# Substitutions in a nanobody directed at a Fulvivirga DUF4262 protein

The surface covered by the binder consisted of one side of a helix and several nearby loops, with both nonpolar and polar side chains. It belonged to a DUF4262 domain-containing protein from Fulvivirga, and the binder was a 113-residue nanobody (VHH). All structures and binding outcomes described here were computed, not measured.

Target sequence: MTSEEKIVSDIKSYGWHIISVFEGSESYQFSYTIGLYRTYNVPELVISGLPREISCSILSHIVEDIKSGKRVGANMKSADYIEGYSCYFGLVDKPKYAEYFGKALWYYNGDNFPMLQCVWPNSDNLFPWETKMVFNQDILFNN

Starting binder sequence: DVQLQASGGGSVQAGGSLRLSCVASQNLDDFYILGWYRQVPGSQRERVALIFLKLTVYAGSVEGRFTISRDNAKNSIYLQMNNLKPEDSAVYYCRAEGYEAYWGQGTQVTVSS

This is the structural model for those sequences.
């Protein structure tokens, strides 16, 4: 019934849960996981600037790999999750957690869990730091 | 000054097909999310189908029946709608998002039983 009950239920039933956050009428949105660390001993994941449906599709592909024993890590690029394109994985800075990941902080009773941001590219396969094109994709780590 | 012009709506009997078109005033590669939404009066606008790079996603109610596609040479986004049902009746809006989001004016789809 409550959002907290739904999170716990999903983690028990499926091993993970996805939160999507909208900020009023702002253009921002982001989606993050809860449960991957508890269930699989891998970092949680966040995607910024994409609709929930697209984020869920990408995250589900990554979780399928996690279930098969593959892992993603900090400072890694992978072409496995968007056909013809690379994703970059950066370790999210702990100071960002309070602003972005309130339900994960609740679930883990603090910030003792890793979070990787899955950074998506533009149509030229360039990340935000490789192009002057303006993205609605916040980068939550220092590079 | 980005403009999206939607067309292709109309009336069709259940089981029929329609193809919606949306012509953008500039190259589609200037955007990273392309999509179709629909709205029934009195309801919130709902996402129907999206394109992000090579990835397409669909609302569960239309999956397997609708196909979103794009033609960069024509600056056009399409929605092929097959096996239409009365509950698909709505105004359909195309959307393109880069730094800002832009909407088409809408095209009415009416499916009669």
């Amino acid at each position: 019934m409550t959002s907290e009950e739904k999170i716990v239920s999903d983690i028990k039933s499926y091993g993970w849960h996805i939160i999507s956050v909208f900020e009023g009428s702002e253009s921002y949105q982001f989606s993050y996981t809860i449960g991957l660390y508890r269930t699989y001993n891998v970092p949680e994941l966040v995607i910024s600037g994409l609709p929930r449906e697209i984020s869920c599709s990408i995250l589900s592909h990554i979780v399928e790999d996690i279930k098969s024993g593959k892992r993603v890590g900090a400072n890694m690029k992978s072409a496995d999750y968007i056909e013809g394109y690379s994703c970059y994985f950066g370790l999210v800075d702990k100071p960002k957690y309070a602003e972005y990941f309130g339900k994960a902080l609740w679930y883990y009773n603090g910030d003792n869990f890793p979070m990787l941001q899955c950074v998506w590219p533009n149509s030229d396969n360039l990340f935000p730091w490789e192009t002057k094109m303006v993205f609605n994709q916040d980068i939550l780590f220092n590079n | 000054d980005v403009q999206l012009q939607a067309s292709g709506g109309g009336s069709v009997q259940a089981g029929g097909s329609l193809r919606l078109s949306c012509v953008a005033s500039q190259n589609l590669d200037d955007f990273y999310i392309l999509g179709w939404y629909r709205q029934v009066p009195g309801s919130q606008r709902e996402r129907v189908a999206l394109i992000f790079l090579k990835l397409t996603v669909y609302a569960g109610s239309v999956e397997g029946r609708f196909t979103i596609s794009r033609d960069n040479a024509k600056n056009s986004i399409y929605l092929q709608m097959n096996n239409l049902k009365p509950e698909d009746s709505a105004v359909y809006y195309c959307r393109a998002e880069g730094y800002e989001a832009y909407w088409g004016q809408g095209t009415q789809v009416t499916v009669s039983s």

Residues are numbered sequentially along each chain, not by an antibody scheme. Each step made substitutions in the best design so far, initially the starting binder, and was compared with that design.

## 1. G98->S and Y99->L

With G98->S and Y99->L in CDR3, predicted binding held about steady. Binder G98 had only grazed target N136, whereas serine formed a backbone hydrogen bond with it. Leucine kept the backbone hydrogen bond from position 99 to N136 but lost the tyrosine's contact with target V134. Binder R47 also gained a salt bridge to target E26. These exchanges brought no clear advantage, and the starting design was kept.

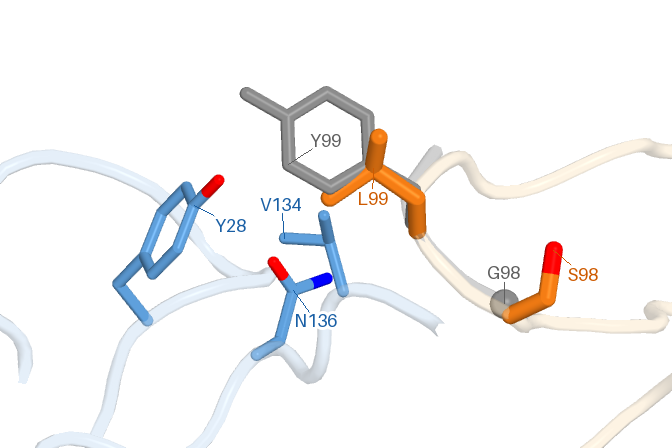
Binder G98->S and Y99->L near target Y28, V134 and N136, with old side chains in gray, new ones in orange and target residues in blue. Throughout, dashed lines are the polar contacts of just the one model drawn; a bond that most other predictions lack is treated as absent in the text.

## 2. Y32->F and L53->M

Within the binder, Y32->F in CDR1 and L53->M in CDR2 decreased predicted affinity. Without its hydroxyl, the ring at position 32 still met target W120 but no longer target L50. Binder L53 had rested against target I82, Y85, P121 and S123, and methionine retained only I82 and Y85. Binder K54 also lost target Y85. Thinner packing may explain the decline, although neither substitution could be blamed individually. Both were discarded.

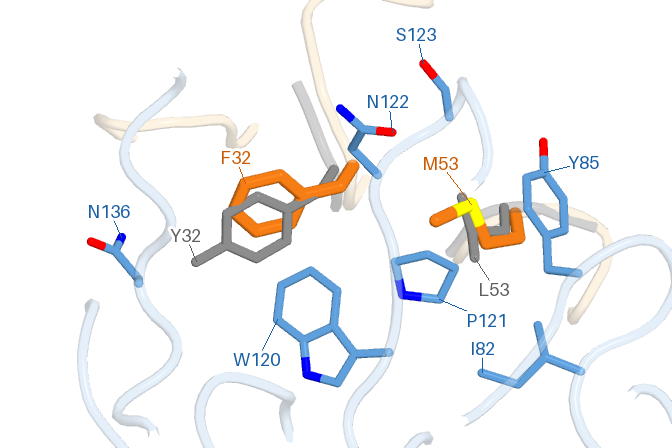
Binder Y32->F and L53->M with target I82, Y85, W120, P121, N122, S123 and N136.

## 3. L50->F and V57->I

Per the model, L50->F and V57->I in CDR2 probably lowered affinity sharply. Binder L50 had lain against target P51 and I54, while phenylalanine met E53 and I54. Isoleucine at binder position 57 touched target E53 and I54, as valine had. Both replacements added bulk against the same part of the helix, which may have lacked room for it. The pair was dropped.

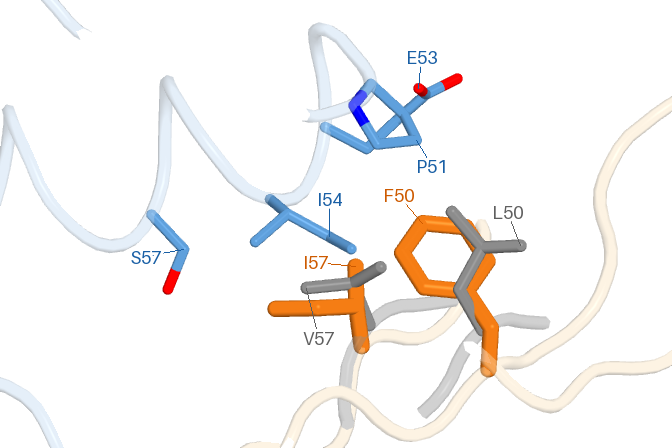
Binder L50->F and V57->I with target P51, E53, I54 and S57.

## 4. L50->Y and V57->R

With L50->Y and V57->R, predicted binding weakened greatly. Tyrosine kept target I54 but lost P51. Arginine gave up the valine's contacts with target E53 and I54 and only brushed target S57, forming no salt bridge with E53 despite its positive charge. Binder L53 lost target I82, and binder L55 lost target I58. A new salt bridge from binder R95 to target E26 apparently could not offset the disturbed CDR2 packing, and the starting design remained in place.

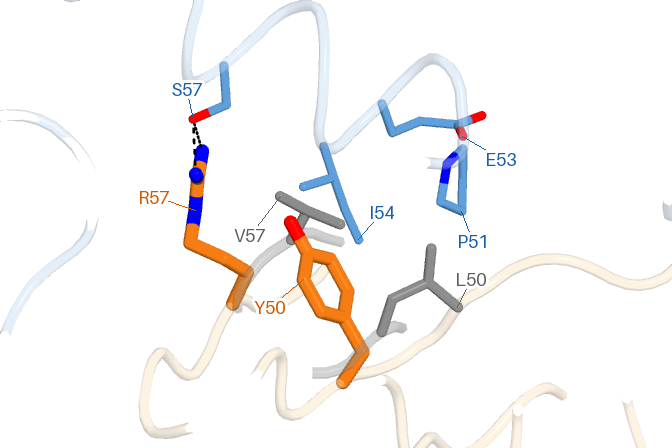
Binder L50->Y and V57->R with target P51, E53, I54 and S57.

## 5. Y99->L

Made alone, Y99->L left the binder's predicted affinity essentially unaltered. Leucine lay against target V134, as tyrosine had, but the backbone hydrogen bond to target N136 was absent. Binder R47 also lost contact with target P51. Together with step 1, this suggested that the aromatic ring at position 99 contributed little. The substitution was not carried forward.

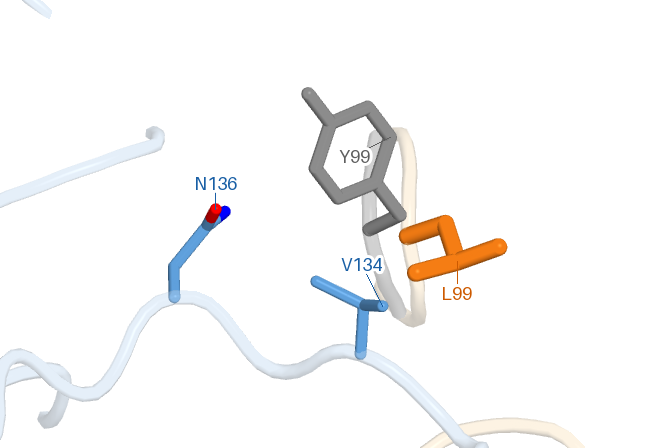
Binder Y99->L with target V134 and N136.

## 6. I33->F and L53->M

According to the model, I33->F in CDR1 and L53->M probably reduced affinity by a wide margin. Phenylalanine added target L50 to the isoleucine's contact with P51. Methionine kept target I82, Y85 and P121 and exchanged S123 for N122, which binder Y32 now reached too. However, binder L50 lost both target P51 and I54, and binder K54 lost target Y85. The new ring may have displaced binder L50, though its effect could not be separated from the methionine's. Neither was retained.

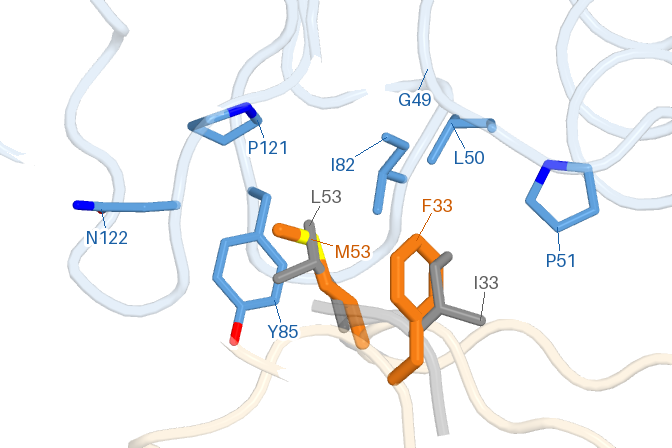
Binder I33->F and L53->M with target G49, L50, P51, I82, Y85, P121 and N122.

## 7. F52->W and V57->S

With F52->W and V57->S in CDR2, binding was predicted to be much weaker. Tryptophan kept the phenylalanine's contacts with target L50, I54 and W120 and extended to I58 and I82. Serine lost target I54 and scarcely reached E53. Binder Y32 gained a contact with target M133 and a hydrogen bond to the V134 backbone, but binder L53 lost target I82 and P121, and binder L55 lost target I58.

The larger ring seemed to take over surface from its neighbors, while serine removed nonpolar cover from the helix. Either could have been costly, and both were set aside.

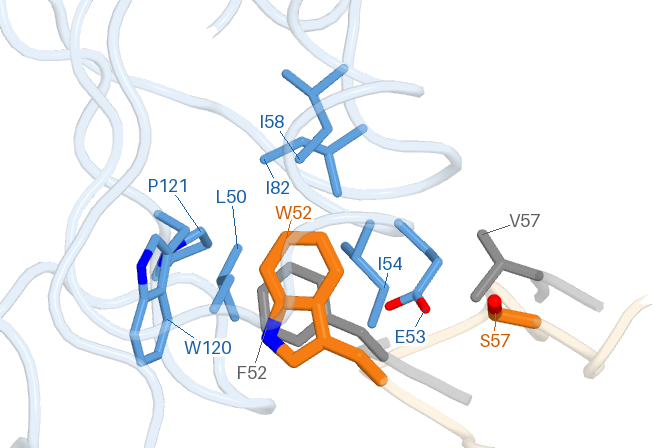
Binder F52->W and V57->S with target L50, E53, I54, I58, I82, W120 and P121.

## 8. L50->F

Within the binder, L50->F alone greatly decreased predicted affinity. Phenylalanine touched target P51 and I54 just as leucine had, so the contacts did not explain the loss. Every design with an aromatic residue here fared much worse, suggesting that the space suited leucine better than a larger, rigid ring. This substitution was enough to produce a large decline without the V57->I of step 3. Leucine was kept.

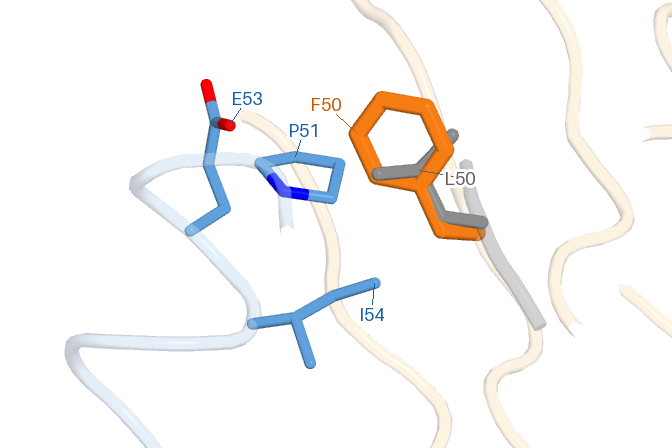
Binder L50->F with target P51, E53 and I54.

## 9. L53->P and E97->D

Per the model, L53->P in CDR2 and E97->D in CDR3 probably lowered affinity severely. Binder L53 had covered target I82, Y85, P121 and S123, whereas binder E97 had only skimmed target N136. The altered binder could not be placed reliably on the target, so its contacts were unknown. Proline restricts the backbone and may have distorted CDR2, but a contribution from aspartate could not be excluded. The starting design was retained.

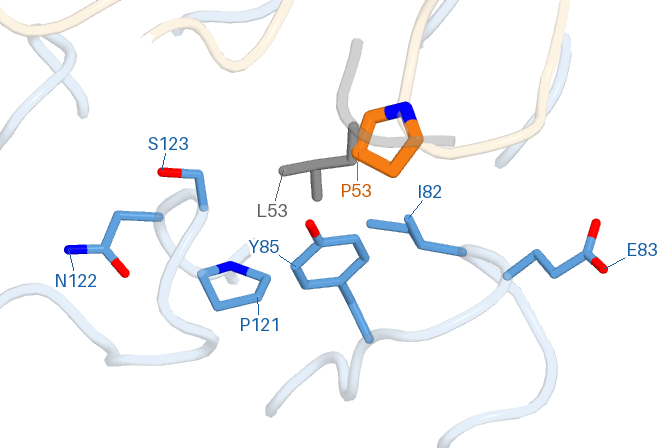
Binder L53->P with target I82, E83, Y85, P121, N122 and S123.

## 10. Y99->D

With Y99->D, predicted binding stayed about level. Aspartate made only glancing contact with target V134 and N136, in place of the tyrosine's packing and backbone hydrogen bond. Binder R47 lost target P51. Tolerance of both leucine and a small acid implied that position 99 was peripheral. The substitution was not adopted.

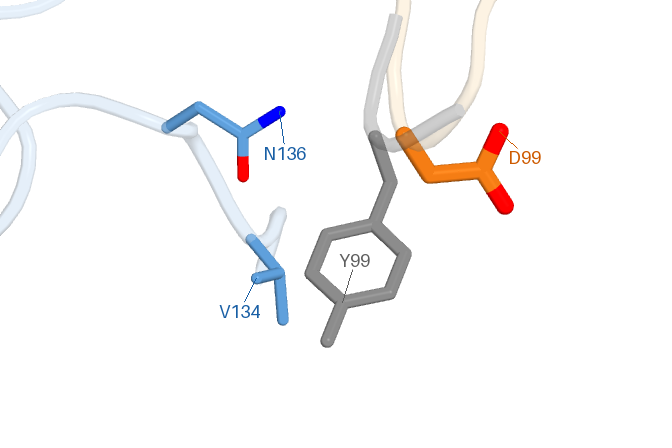
Binder Y99->D with target V134 and N136.

## 11. E97->V

The E97->V change in CDR3 increased the binder's predicted affinity. Glutamate had been in marginal contact with target N136, and valine was in similarly marginal contact with target S27. Binder R47 lost target P51. The contacts did not account for the gain, although removing a negative charge near the loop bearing target E26 may have helped. This became the best design so far, and V97 was carried forward.

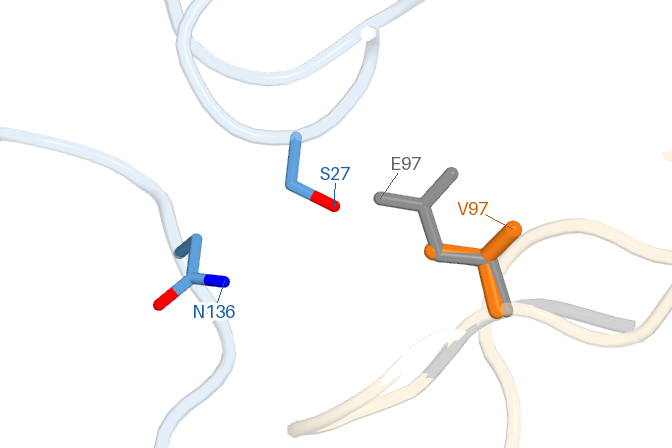
Binder E97->V with target S27 and N136.

## 12. K54->S and L55->I

In the model, K54->S and L55->I in CDR2 probably boosted affinity. Lysine had lain against target E83 and Y85 without forming a salt bridge. Serine gave up Y85 but stayed against E83 and made a hydrogen bond to its backbone. Isoleucine preserved the leucine's contact with target I58 and added I82.

A short polar side chain plausibly suited the exposed loop backbone, and a branched nonpolar one the target's isoleucines, but their contributions were not separated. Both joined V97 in the best design so far.

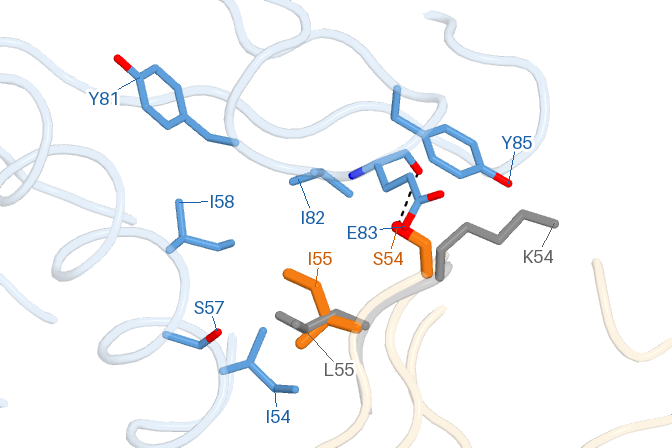
Binder K54->S and L55->I with target I54, S57, I58, Y81, I82, E83 and Y85.

## 13. Y32->R

With Y32->R, binding was expected to remain about the same. In the best design so far, binder Y32 formed a hydrogen bond to the backbone of target G49 and lay against target L50, W120 and F135. Arginine kept all of these except L50 and added a hydrogen bond to the target S27 backbone. Binder Y99 also settled against target N136. Like tyrosine, arginine can lie along aromatic rings while donating a hydrogen bond, which may explain the even exchange. Tyrosine was retained.

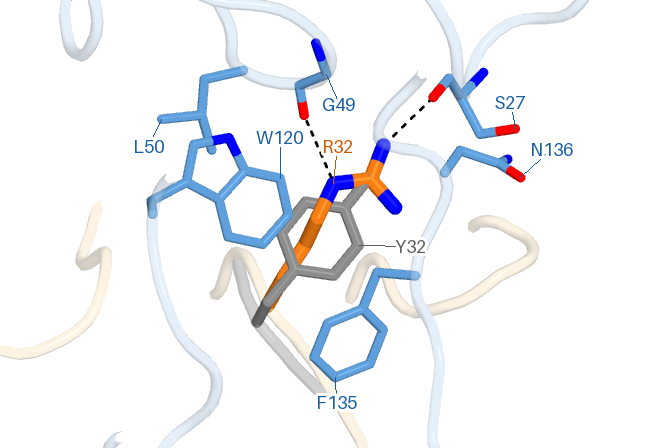
Binder Y32->R with target S27, G49, L50, W120, F135 and N136.

## 14. F52->A

Within the binder, F52->A decreased predicted affinity. The ring had spanned target L50, I54 and W120, whereas alanine reached only I54. Binder L53 gained target W120 but lost P121 and S123, binder I55 gained target I54, and binder Y32 lost its hydrogen bond to target G49. The neighbors appeared to fill the vacated nonpolar space only partly, and at some cost to their own contacts. Phenylalanine was kept.

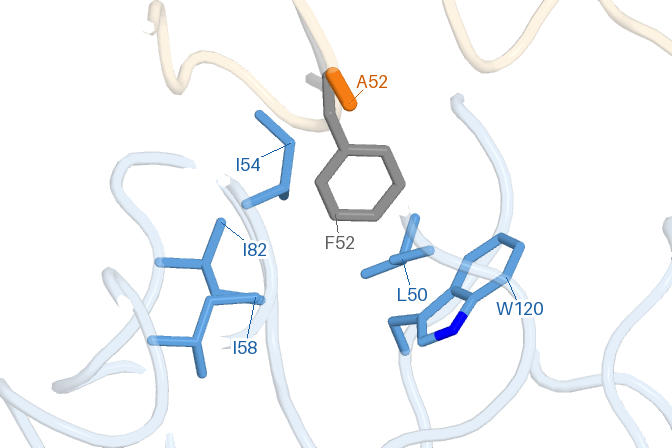
Binder F52->A with target L50, I54, I58, I82 and W120.

## 15. D29->K and L53->N

Per the model, D29->K in CDR1 and L53->N probably lowered affinity substantially. Lysine traded the aspartate's contact with target S123 for a salt bridge to target D124. Asparagine kept target Y85 and formed a hydrogen bond to the P121 backbone, but lost the leucine's packing against I82, P121 and S123. Binder Y37 lost its hydrogen bond to target E26. The new polar interactions may have been a poor exchange for nonpolar packing, though neither substitution was tested alone. Both were discarded.

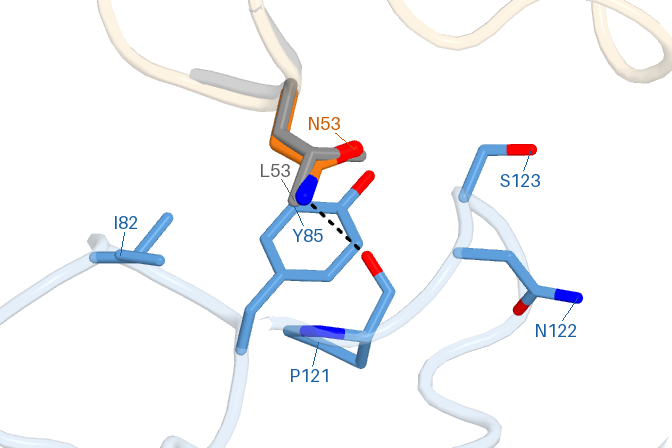
Binder L53->N with target I82, Y85, P121, N122 and S123.

## 16. I55->F and G98->L

With I55->F and G98->L, predicted binding weakened markedly. Phenylalanine added target I54 to the isoleucine's contacts with I58 and I82. Binder G98 had lightly touched target F135, while leucine rested against M133, and binder Y99 gained target V134. However, binder Y32 lost target L50 and its hydrogen bond to G49, and binder R47 lost its packing against target E53. Extra bulk at either site may have shifted the binder's seating. Neither substitution was kept.

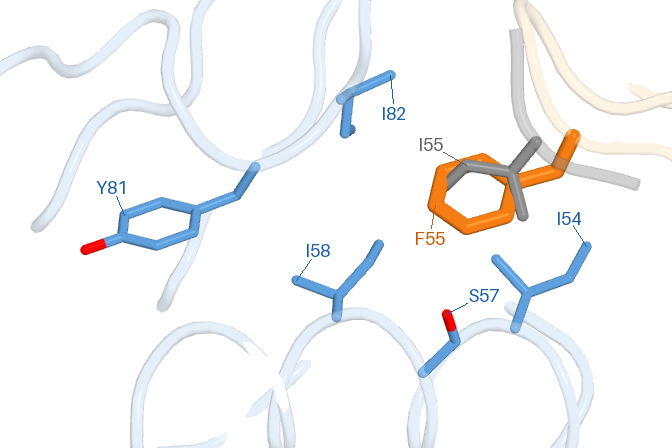
Binder I55->F with target I54, S57, I58, Y81 and I82.

## The final design and what the target favored

The best design overall came from step 12 and carried K54->S, L55->I and E97->V. It was predicted to bind far better than the starting design, and its interface was modelled with confidence.

Final binder sequence: DVQLQASGGGSVQAGGSLRLSCVASQNLDDFYILGWYRQVPGSQRERVALIFLSITVYAGSVEGRFTISRDNAKNSIYLQMNNLKPEDSAVYYCRAVGYEAYWGQGTQVTVSS

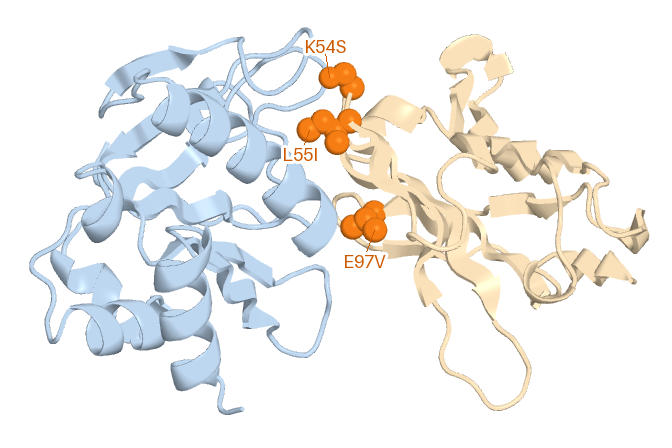
The final complex, with the target in pale blue, the binder in pale orange and side chains that differ from the start as orange spheres.

The predictions favored a closely fitted nonpolar CDR2. The clearest evidence supported leucine at binder position 50, against target P51 and I54, and phenylalanine at 52, against target L50, I54 and W120. Leucine at 53, against target I82, Y85, P121 and S123, and valine at 57, against target E53 and I54, also appeared preferable, as did isoleucine at 33 over target P51. These three were only ever replaced alongside another substitution. Serine at 54 and isoleucine at 55 were favored as a pair, engaging the target E83 backbone and target I58 and I82, respectively.

Around this core, binder position 32 accepted tyrosine or arginine, each able to lie against target W120 and F135 while reaching the G49 backbone. Framework residues Y37 and R47 supplied a hydrogen bond to target E26 and a salt bridge to target E53, though neither was varied. In CDR3, valine was preferred to glutamate at 97, and position 99 was permissive.

The predictions argued against an aromatic ring at binder position 50 and against trimming 52 to alanine. Less conclusively, they disfavored larger rings at 33, 52 and 55, and polar residues at 53 and 57. Added contacts or salt bridges did not rescue designs in which the existing packing was disturbed.